The starting design was a 122-residue nanobody that sat against the helices of the flagellar protein FliT from Lachnospiraceae, making contact chiefly through CDR3. All structures and binding outcomes here were predicted by computer, not measured.

Target sequence: MTGAYIDEIIKQYQKQYRIMTEIEHLTGELESAIQANDHVSIQLVLEMRQQAIHEMEACRRAVIILIDSIPVEQSGHIKGLLNKADDDIPGNEQEELLREKSYKVYEIVRHVIEMDRKLSLKTAGKDSFYYT

Starting nanobody: QVQLVESGGGSVQAGGSLRLSCAASGSISRIDDMGWYRQAPGKQRELVAAISRSGSADYADFVKGRFTISRDNAKNTVYLQMNSLKPEDTAVYYCKADIYRGLGPADFDSYWGQGTQVTVSS

Structure prediction before any mutation:
């Protein structure tokens, strides 16, 4: 049933938000370690952040798989809600929650990418969705 | 556009092995996720395995331990090594590729192959 898939997608976005909060924290720690020239901390934080990025990749893929399980007509609407298309308006409270949770993830991802750009992190995540 | 060509399907006895390959071609800057789905007669299409660009893999519960997904990013090719095949694995296997278009959580395009038949005889 499409509603059960939407509930699971919401849970995945909640998990993504928690992971992105961890990545945000680790990116702040990286900035501090760089300013202090603390090379041991830099290496450690980069490794922790890469692990969290791998977890985020798995969660993003889980959402795509869930969307693939929804019939094409309904999945197009769900994608439109997530991309904030003008023609796709939430039809119920479940869809409102989906859009709210996905938007929170979008906001923190944008924020972390901007932090990353300021730190000039060239190799970390060239194989992740954050460095397109 | 991206075109996906599967190969390696066929008929095998129960307990046997097959290796599926799927090569992507066309206007490709990069492919983010690749994976394999299957559909048996009268059943819905279901995930078998998926792998990210960084090599992180996920498997459906029913295939863990028997199948291994891998990819070669330089060749834009994904592989599925299928061991200890059972008659229940008989299905058409489809390759899928996802390309992310942006930062939004649903900013991606998906491409599907035409499928390759796998038949496992008892």
């Amino acid at each position: 049933m499409t509603g059960a898939y939407i509930d699971e997608i919401i849970k995945q976005y909640q998990k993504q938000y928690r992971i992105m909060t961890e990545i945000e924290h680790l990116t702040g720690e990286l900035e501090s370690a760089i300013q202090a020239n603390d090379h041991v901390s830099i290496q450690l934080v980069l490794e922790m952040r890469q692990q969290a990025i791998h977890e985020m990749e798995a969660c993003r893929r889980a959402v795509i798989i869930l969307i693939d399980s929804i019939p094409v007509e309904q999945s197009g609407h769900i994608k439109g809600l997530l991309n904030k298309a003008d023609d796709d308006i939430p039809g119920n409270e479940q869809e409102e929650l989906l859009r709210e949770k996905s938007y929170k993830v979008y906001e923190i991802v944008r924020h972390v990418i901007e932090m990353d750009r300021k730190l000039s992190l060239k190799t970390a995540g060239k194989d992740s969705f954050y460095y397109t | 556009q991206v075109q996906l060509v599967e190969s390696g399907g066929g008929s095998v006895q129960a307990g046997g092995s097959l290796r599926l390959s799927c090569a992507a071609s066309g206007s490709i800057s990069r492919i983010d996720d690749m994976g394999w789905y299957r559909q048996a007669p009268g059943k819905q299409r279901e995930l078998v395995a998926a792998i990210s660009r960084s090599g992180s893999a996920d498997y459906a519960d029913f295939v863990k331990g028997r199948f291994t997904i891998s990819r070669d990013n330089a060749k834009n090719t994904v592989y599925l090594q299928m061991n200890s095949l059972k008659p229940e694995d008989t299905a058409v296997y489809y390759c899928k590729a996802d390309i992310y278009r942006g930062l939004g959580p649903a900013d991606f395009d998906s491409y599907w192959g035409q499928g390759t038949q796998v038949t496992v005889s008892s």

Residues are numbered sequentially along each chain, without an antibody scheme. In CDR3, Tyr100 lay against the target's Arg60 and Ile64, Leu103 against its Ile113, Pro105 against its Tyr13, Ala106 against its Leu82, and Phe108 against its Ile64, Ile67 and Lys79. The binder's Arg53, Asp58 and Lys96 formed salt bridges with target Asp127, Arg61 and Asp68, respectively. From the framework, Tyr37 hydrogen-bonded to target Asp68 and Leu47 rested on target Ile65.

The first step changed Ser56 to Asp in CDR2, and the variant was predicted to bind about as tightly as the starting design. Serine had only grazed target Arg61, whereas aspartate lay against target His54 and hydrogen-bonded to it. That bond may merely have replaced bonds to water. The starting design remained the current lead.

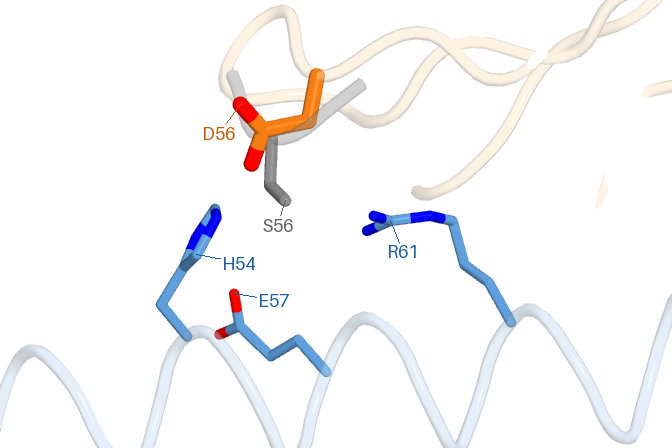
Ser56 to Asp near target His54, Glu57 and Arg61, with the old side chain gray, the new one orange and target residues blue. Each close-up shows one of several predicted models, with close polar atoms joined by dashes; some don't hold up in repeat predictions, and the text doesn't count them.

Carrying Arg30 to Pro in CDR1 and Phe108 to His in CDR3, the nanobody was expected to bind much like the current lead. Proline gave up arginine's hydrogen bond to the backbone of target Tyr131. Histidine kept target Ile64 but lost Ile67 and Lys79, and binder Tyr37 lost its hydrogen bond. The contacts did not explain why these losses cost so little. Neither swap was kept.

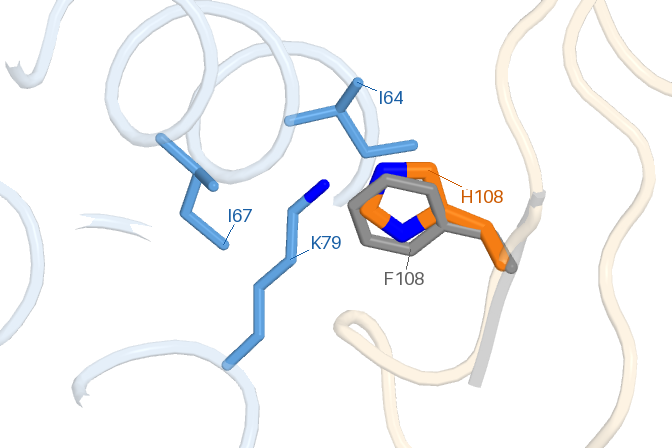
Phe108 to His beside target Ile64, Ile67 and Lys79.

With Asp33 to Tyr in CDR1 and Leu103 to Trp in CDR3, predicted affinity improved. Aspartate had scarcely reached target Arg61 and Ile64; tyrosine packed against both and hydrogen-bonded to the target backbone at Glu57 and Arg61. Position 103 exchanged target Ile113 for Arg60, Phe129 and Tyr130, a setting suited to an indole, which can pair with both arginine and aromatic rings. Binder Asp58 also settled against target Arg61. Either swap could have supplied the gain, and both entered the current lead.

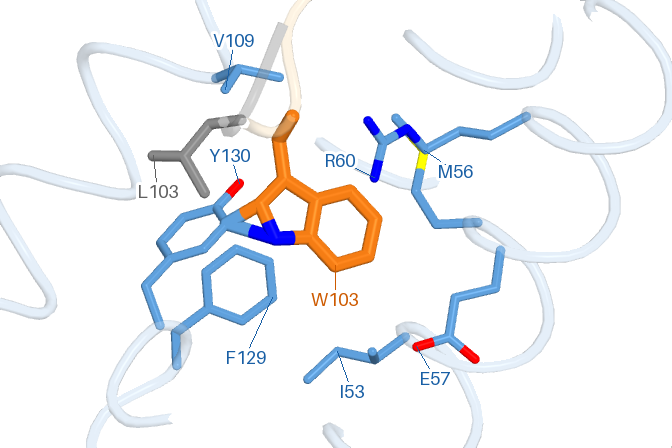
Leu103 to Trp among target Arg60, Phe129 and Tyr130, with the old binder overlaid on the new pose.

The Gly104 to Ile variant was predicted to bind far less tightly than the current lead. Glycine had only brushed target Arg60, and the variant could not be placed reliably on the target. The CDR3 loop may need glycine's small size or backbone freedom here, so a branched side chain would fit poorly. Glycine stayed.

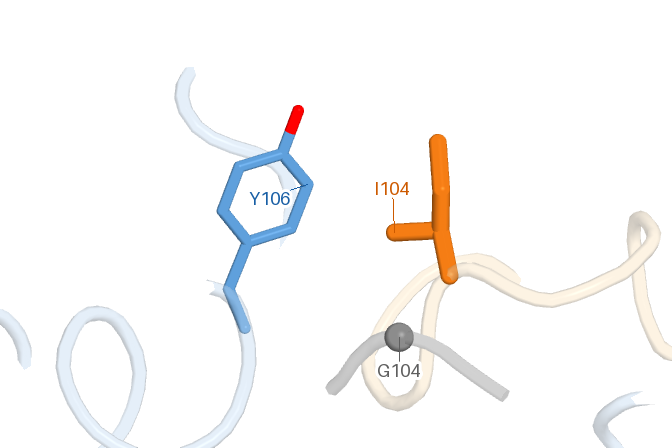
Gly104 to Ile near target Tyr106.

Carrying Arg30 to Tyr and Trp103 to Glu, the nanobody was expected to be a much weaker binder, and the pair was dropped. No dependable pose emerged. Arg30 had by then only skimmed target Thr132, so the likelier cause was replacing the broad ring against target Arg60, Phe129 and Tyr130 with a small charged group.

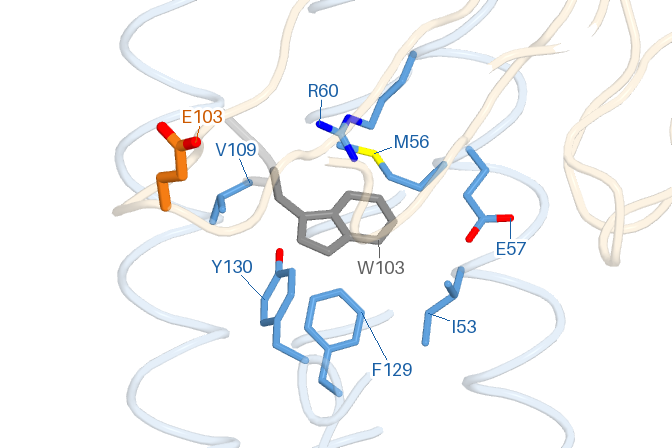
Trp103 to Glu, overlaid on the earlier pose, near target Arg60, Phe129 and Tyr130.

For Tyr100 to Leu with Trp103 to Lys, computed affinity fell steeply. The two rings had covered target Arg60 and, between them, Ile64, Phe129 and Tyr130; without them, the binder's position was uncertain. Aliphatic chains probably could not replace those flat surfaces, although the blame could not be divided. Both rings were retained.

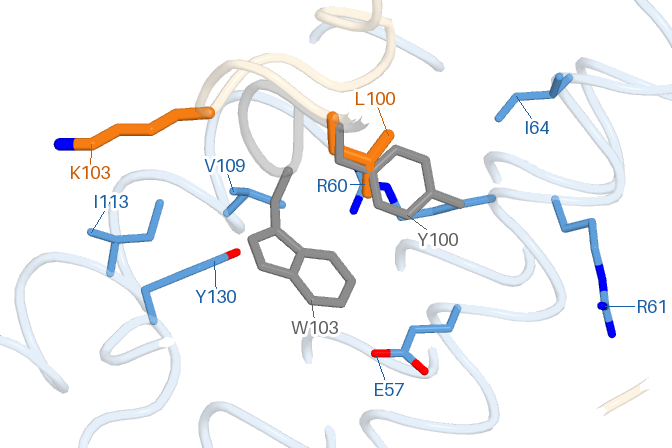
Tyr100 to Leu and Trp103 to Lys, overlaid on the earlier pose, near target Arg60, Ile64 and Tyr130.

The variant combining Arg30 to Lys and Asp107 to Glu was predicted to bind about as tightly as the current lead. Lysine lightly touched target Tyr131 and Thr132, while glutamate lost aspartate's faint contact with target Arg60 and Asn83. Both swaps preserved charge at the rim of the interface, which may explain the indifference. Neither was adopted.

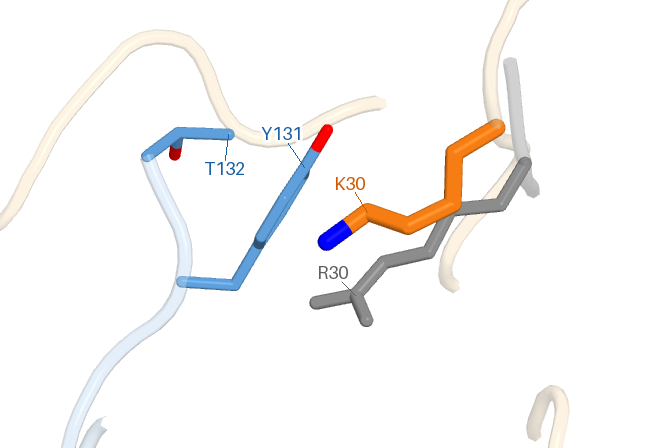
Arg30 to Lys beside target Tyr131 and Thr132.

Carrying Ile28 to Val in CDR1, the nanobody was expected to bind essentially as before. Neither residue made lasting contact with the target. Elsewhere, binder Tyr33 gained packing against target Ile65, while binder Asp58 lost its packing against target Arg61. The current lead stood.

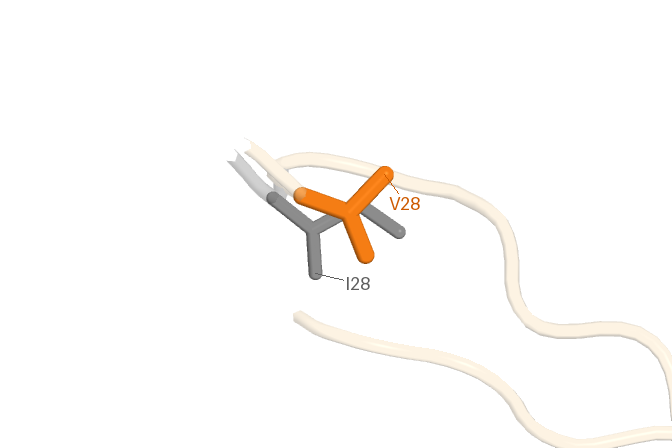
Ile28 to Val, with no target residue near enough to draw.

The next step, Phe108 to Tyr, raised predicted affinity. Both rings lay against target Ile64 and Lys79, and binder Asp58 again lost its packing against target Arg61, so the contacts offered no clear explanation. A more polar ring edge may have suited the neighborhood of the lysine. Tyr108 joined the current lead.

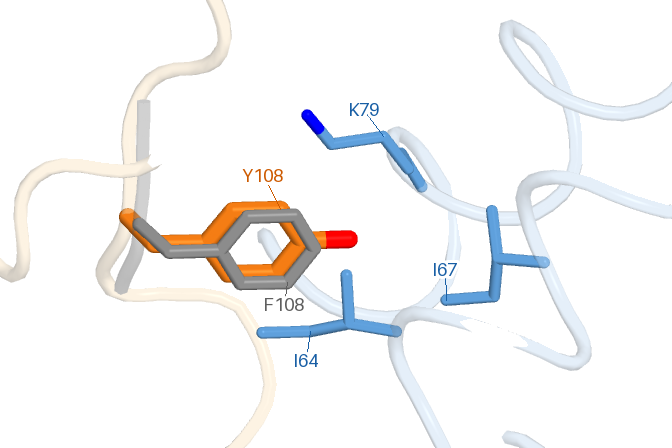
Phe108 to Tyr beside target Ile64, Ile67 and Lys79.

The variant with Ala106 to Thr and Tyr108 to Met was predicted to bind far less tightly. Alanine had rested on target Leu82 and Asn83; threonine kept the first and hydrogen-bonded to the second. Methionine held target Ile64 but lost Lys79, and binder Pro105 slipped from target Ser102 and Val105. New contacts from binder Trp103 to target Val109 and binder Trp112 to target Asp68 evidently did not compensate. Either the missing ring or the branched threonine may have reseated the loop, and both swaps were discarded.

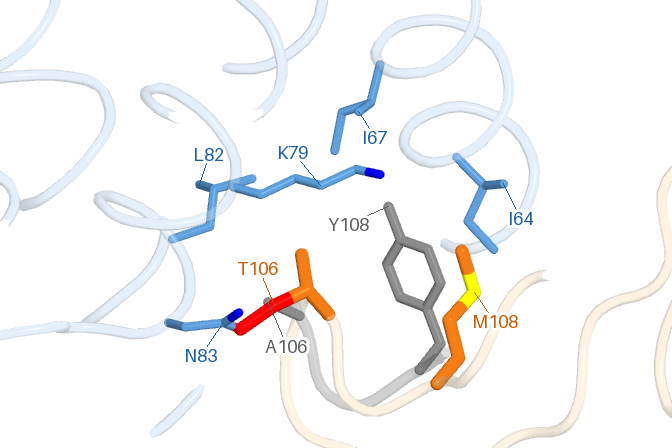
Ala106 to Thr and Tyr108 to Met near target Ile64, Lys79, Leu82 and Asn83.

Carrying Lys96 to Leu and Pro105 to Gly, the nanobody was expected to bind much more weakly. It had no trustworthy pose. Leucine could not supply lysine's salt bridge to target Asp68, and glycine lacked the ring that had nestled among target Tyr13, Ser102, Val105 and Tyr106. Either loss might have sufficed, and the current lead was unchanged.

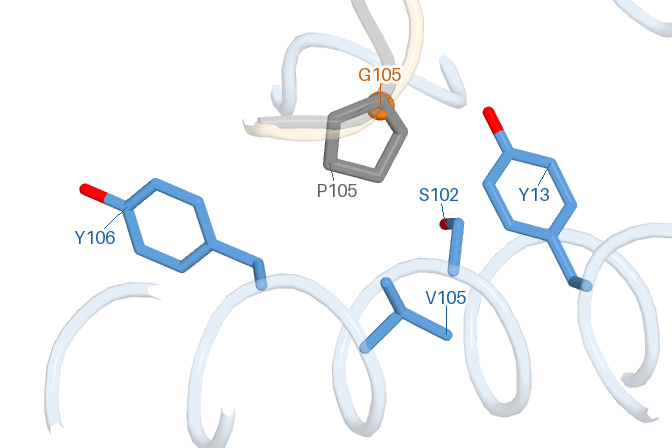
Pro105 to Gly among target Tyr13, Ser102, Val105 and Tyr106.

With Pro105 to Leu alone, computed affinity dropped sharply, and the swap was set aside. The complex could not be modelled with confidence. Hydrophobicity alone apparently did not satisfy the site between target Tyr13 and Tyr106; proline's compact shape or its restraint of the backbone probably mattered.

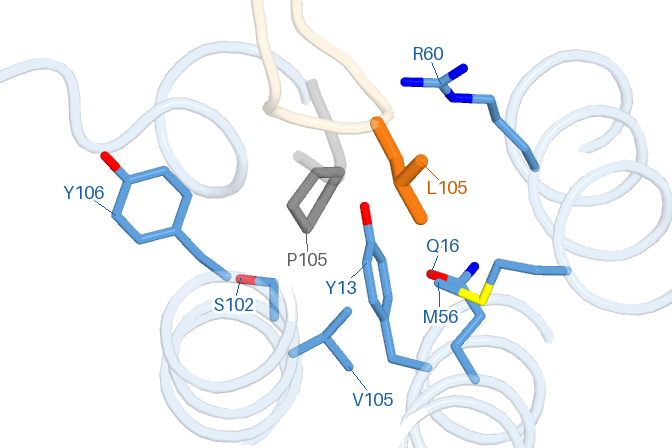
Pro105 to Leu near target Tyr13, Ser102, Val105 and Tyr106.

The Arg101 to Pro variant was predicted to bind far less tightly than the current lead. Arginine had made only glancing contact with target Asn83, yet the variant found no convincing placement. Proline removes a backbone hydrogen-bond donor and restricts torsion, which may have distorted CDR3. Arginine stayed.

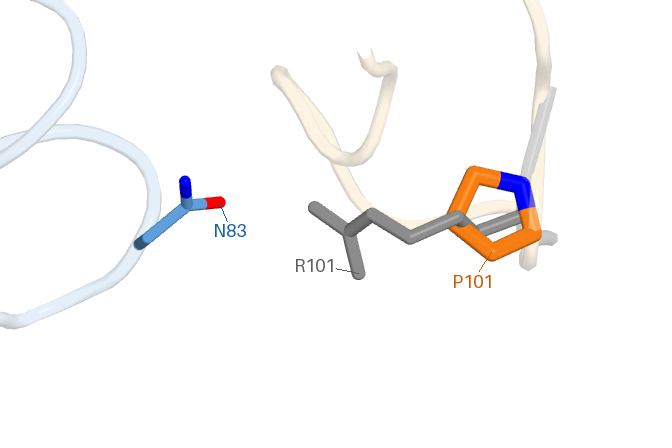
Arg101 to Pro near target Asn83.

Carrying Tyr100 to Ile, the nanobody was expected to be a weaker binder. Tyrosine had lain against target Arg60 and Ile64, which the shorter isoleucine hardly reached, and binder Asp98 now approached the like-charged target Asp68. Lost packing and added repulsion were both plausible costs. Tyrosine was kept.

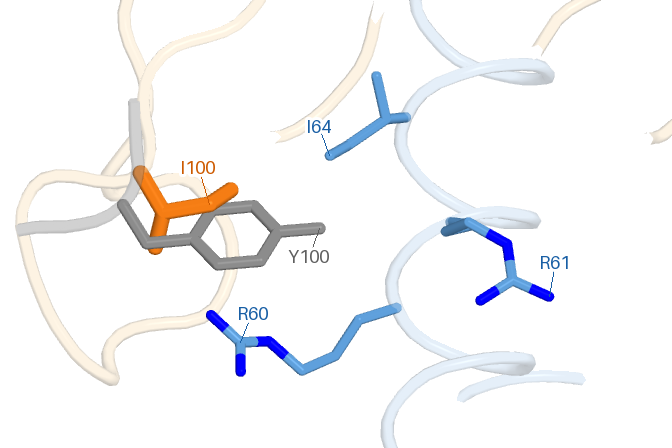
Tyr100 to Ile beside target Arg60, Arg61 and Ile64.

For Ala106 to Asp with Tyr108 to Trp, predicted affinity improved greatly. Aspartate preserved the packing against target Leu82 and Asn83 and added a hydrogen bond to Asn83. The larger indole reached target Ile67 as well as Ile64 and Lys79, and both new residues made backbone hydrogen bonds with that lysine. Binder Pro105 gained a backbone hydrogen bond to target Tyr13 while leaving target Val105, and binder Asp98 met target Ile64. This fuller fit seemingly outweighed the approach of binder Arg101 to the like-charged target Lys79. Neither swap could be credited alone, and both were kept.

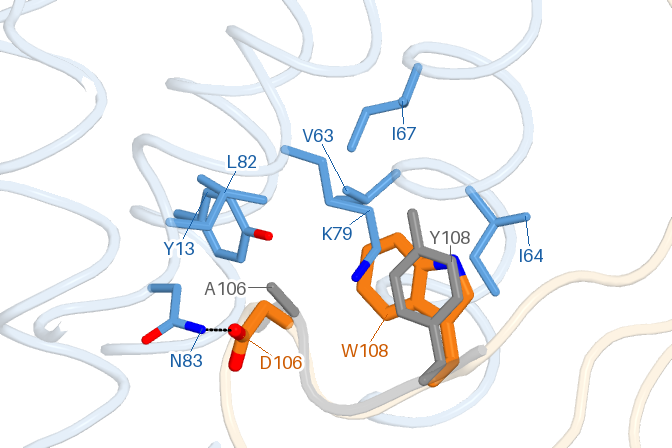
Ala106 to Asp and Tyr108 to Trp among target Ile64, Ile67, Lys79, Leu82 and Asn83.

The variant with Trp103 to Asp and Trp108 to Lys was predicted to bind far less tightly and was not kept. No reliable pose was found. One indole had spanned target Ile53, Met56, Glu57, Arg60, Phe129 and Tyr130, and the other target Ile64, Ile67 and Lys79. Charged groups were presumably costly to bury against so much nonpolar surface.

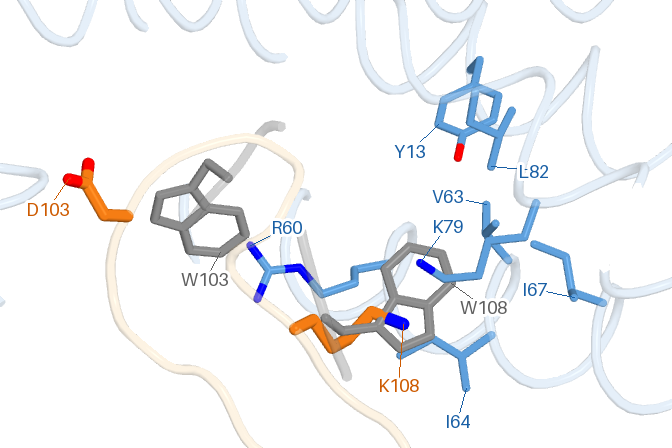
Trp103 to Asp and Trp108 to Lys, overlaid on the earlier pose, near target Arg60, Ile64, Ile67 and Lys79.

The best design overall carried Asp33 to Tyr, Leu103 to Trp, Ala106 to Asp and Phe108 to Trp. It was predicted to bind far more tightly than the starting design, through a confidently modelled interface.

Final nanobody: QVQLVESGGGSVQAGGSLRLSCAASGSISRIDYMGWYRQAPGKQRELVAAISRSGSADYADFVKGRFTISRDNAKNTVYLQMNSLKPEDTAVYYCKADIYRGWGPDDWDSYWGQGTQVTVSS

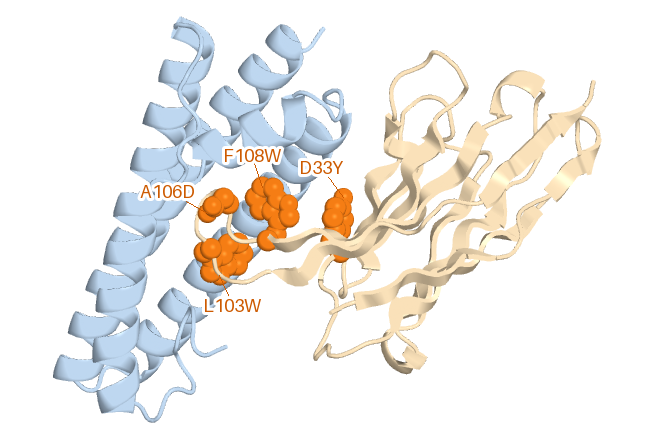
The whole final complex, with the target pale blue, the binder pale orange and the changed side chains as orange spheres.

The predictions favored a binder that laid aromatic rings along the target helix bearing Arg60 and Ile64. In the best design these were Tyr33 over target Arg61, Ile64 and Ile65, Tyr100 on target Arg60, Trp103 between that arginine and target Phe129 and Tyr130, and Trp108 across target Ile64, Ile67 and Lys79. Polar partners surrounded them, with binder Asp58, Lys96 and Asp106 meeting target Arg61, Asp68 and Asn83, respectively, although their separate contributions were not isolated.

The predictions also favored keeping the binder's Gly104 and Pro105, probably for loop shape as well as fit. They disfavored proline at binder position 101, aliphatic replacements for Tyr100, and every combination that put a charge at 103 or a nonaromatic chain at 108. The swaps tried at peripheral binder positions 28, 30, 56 and 107 brought no predicted benefit.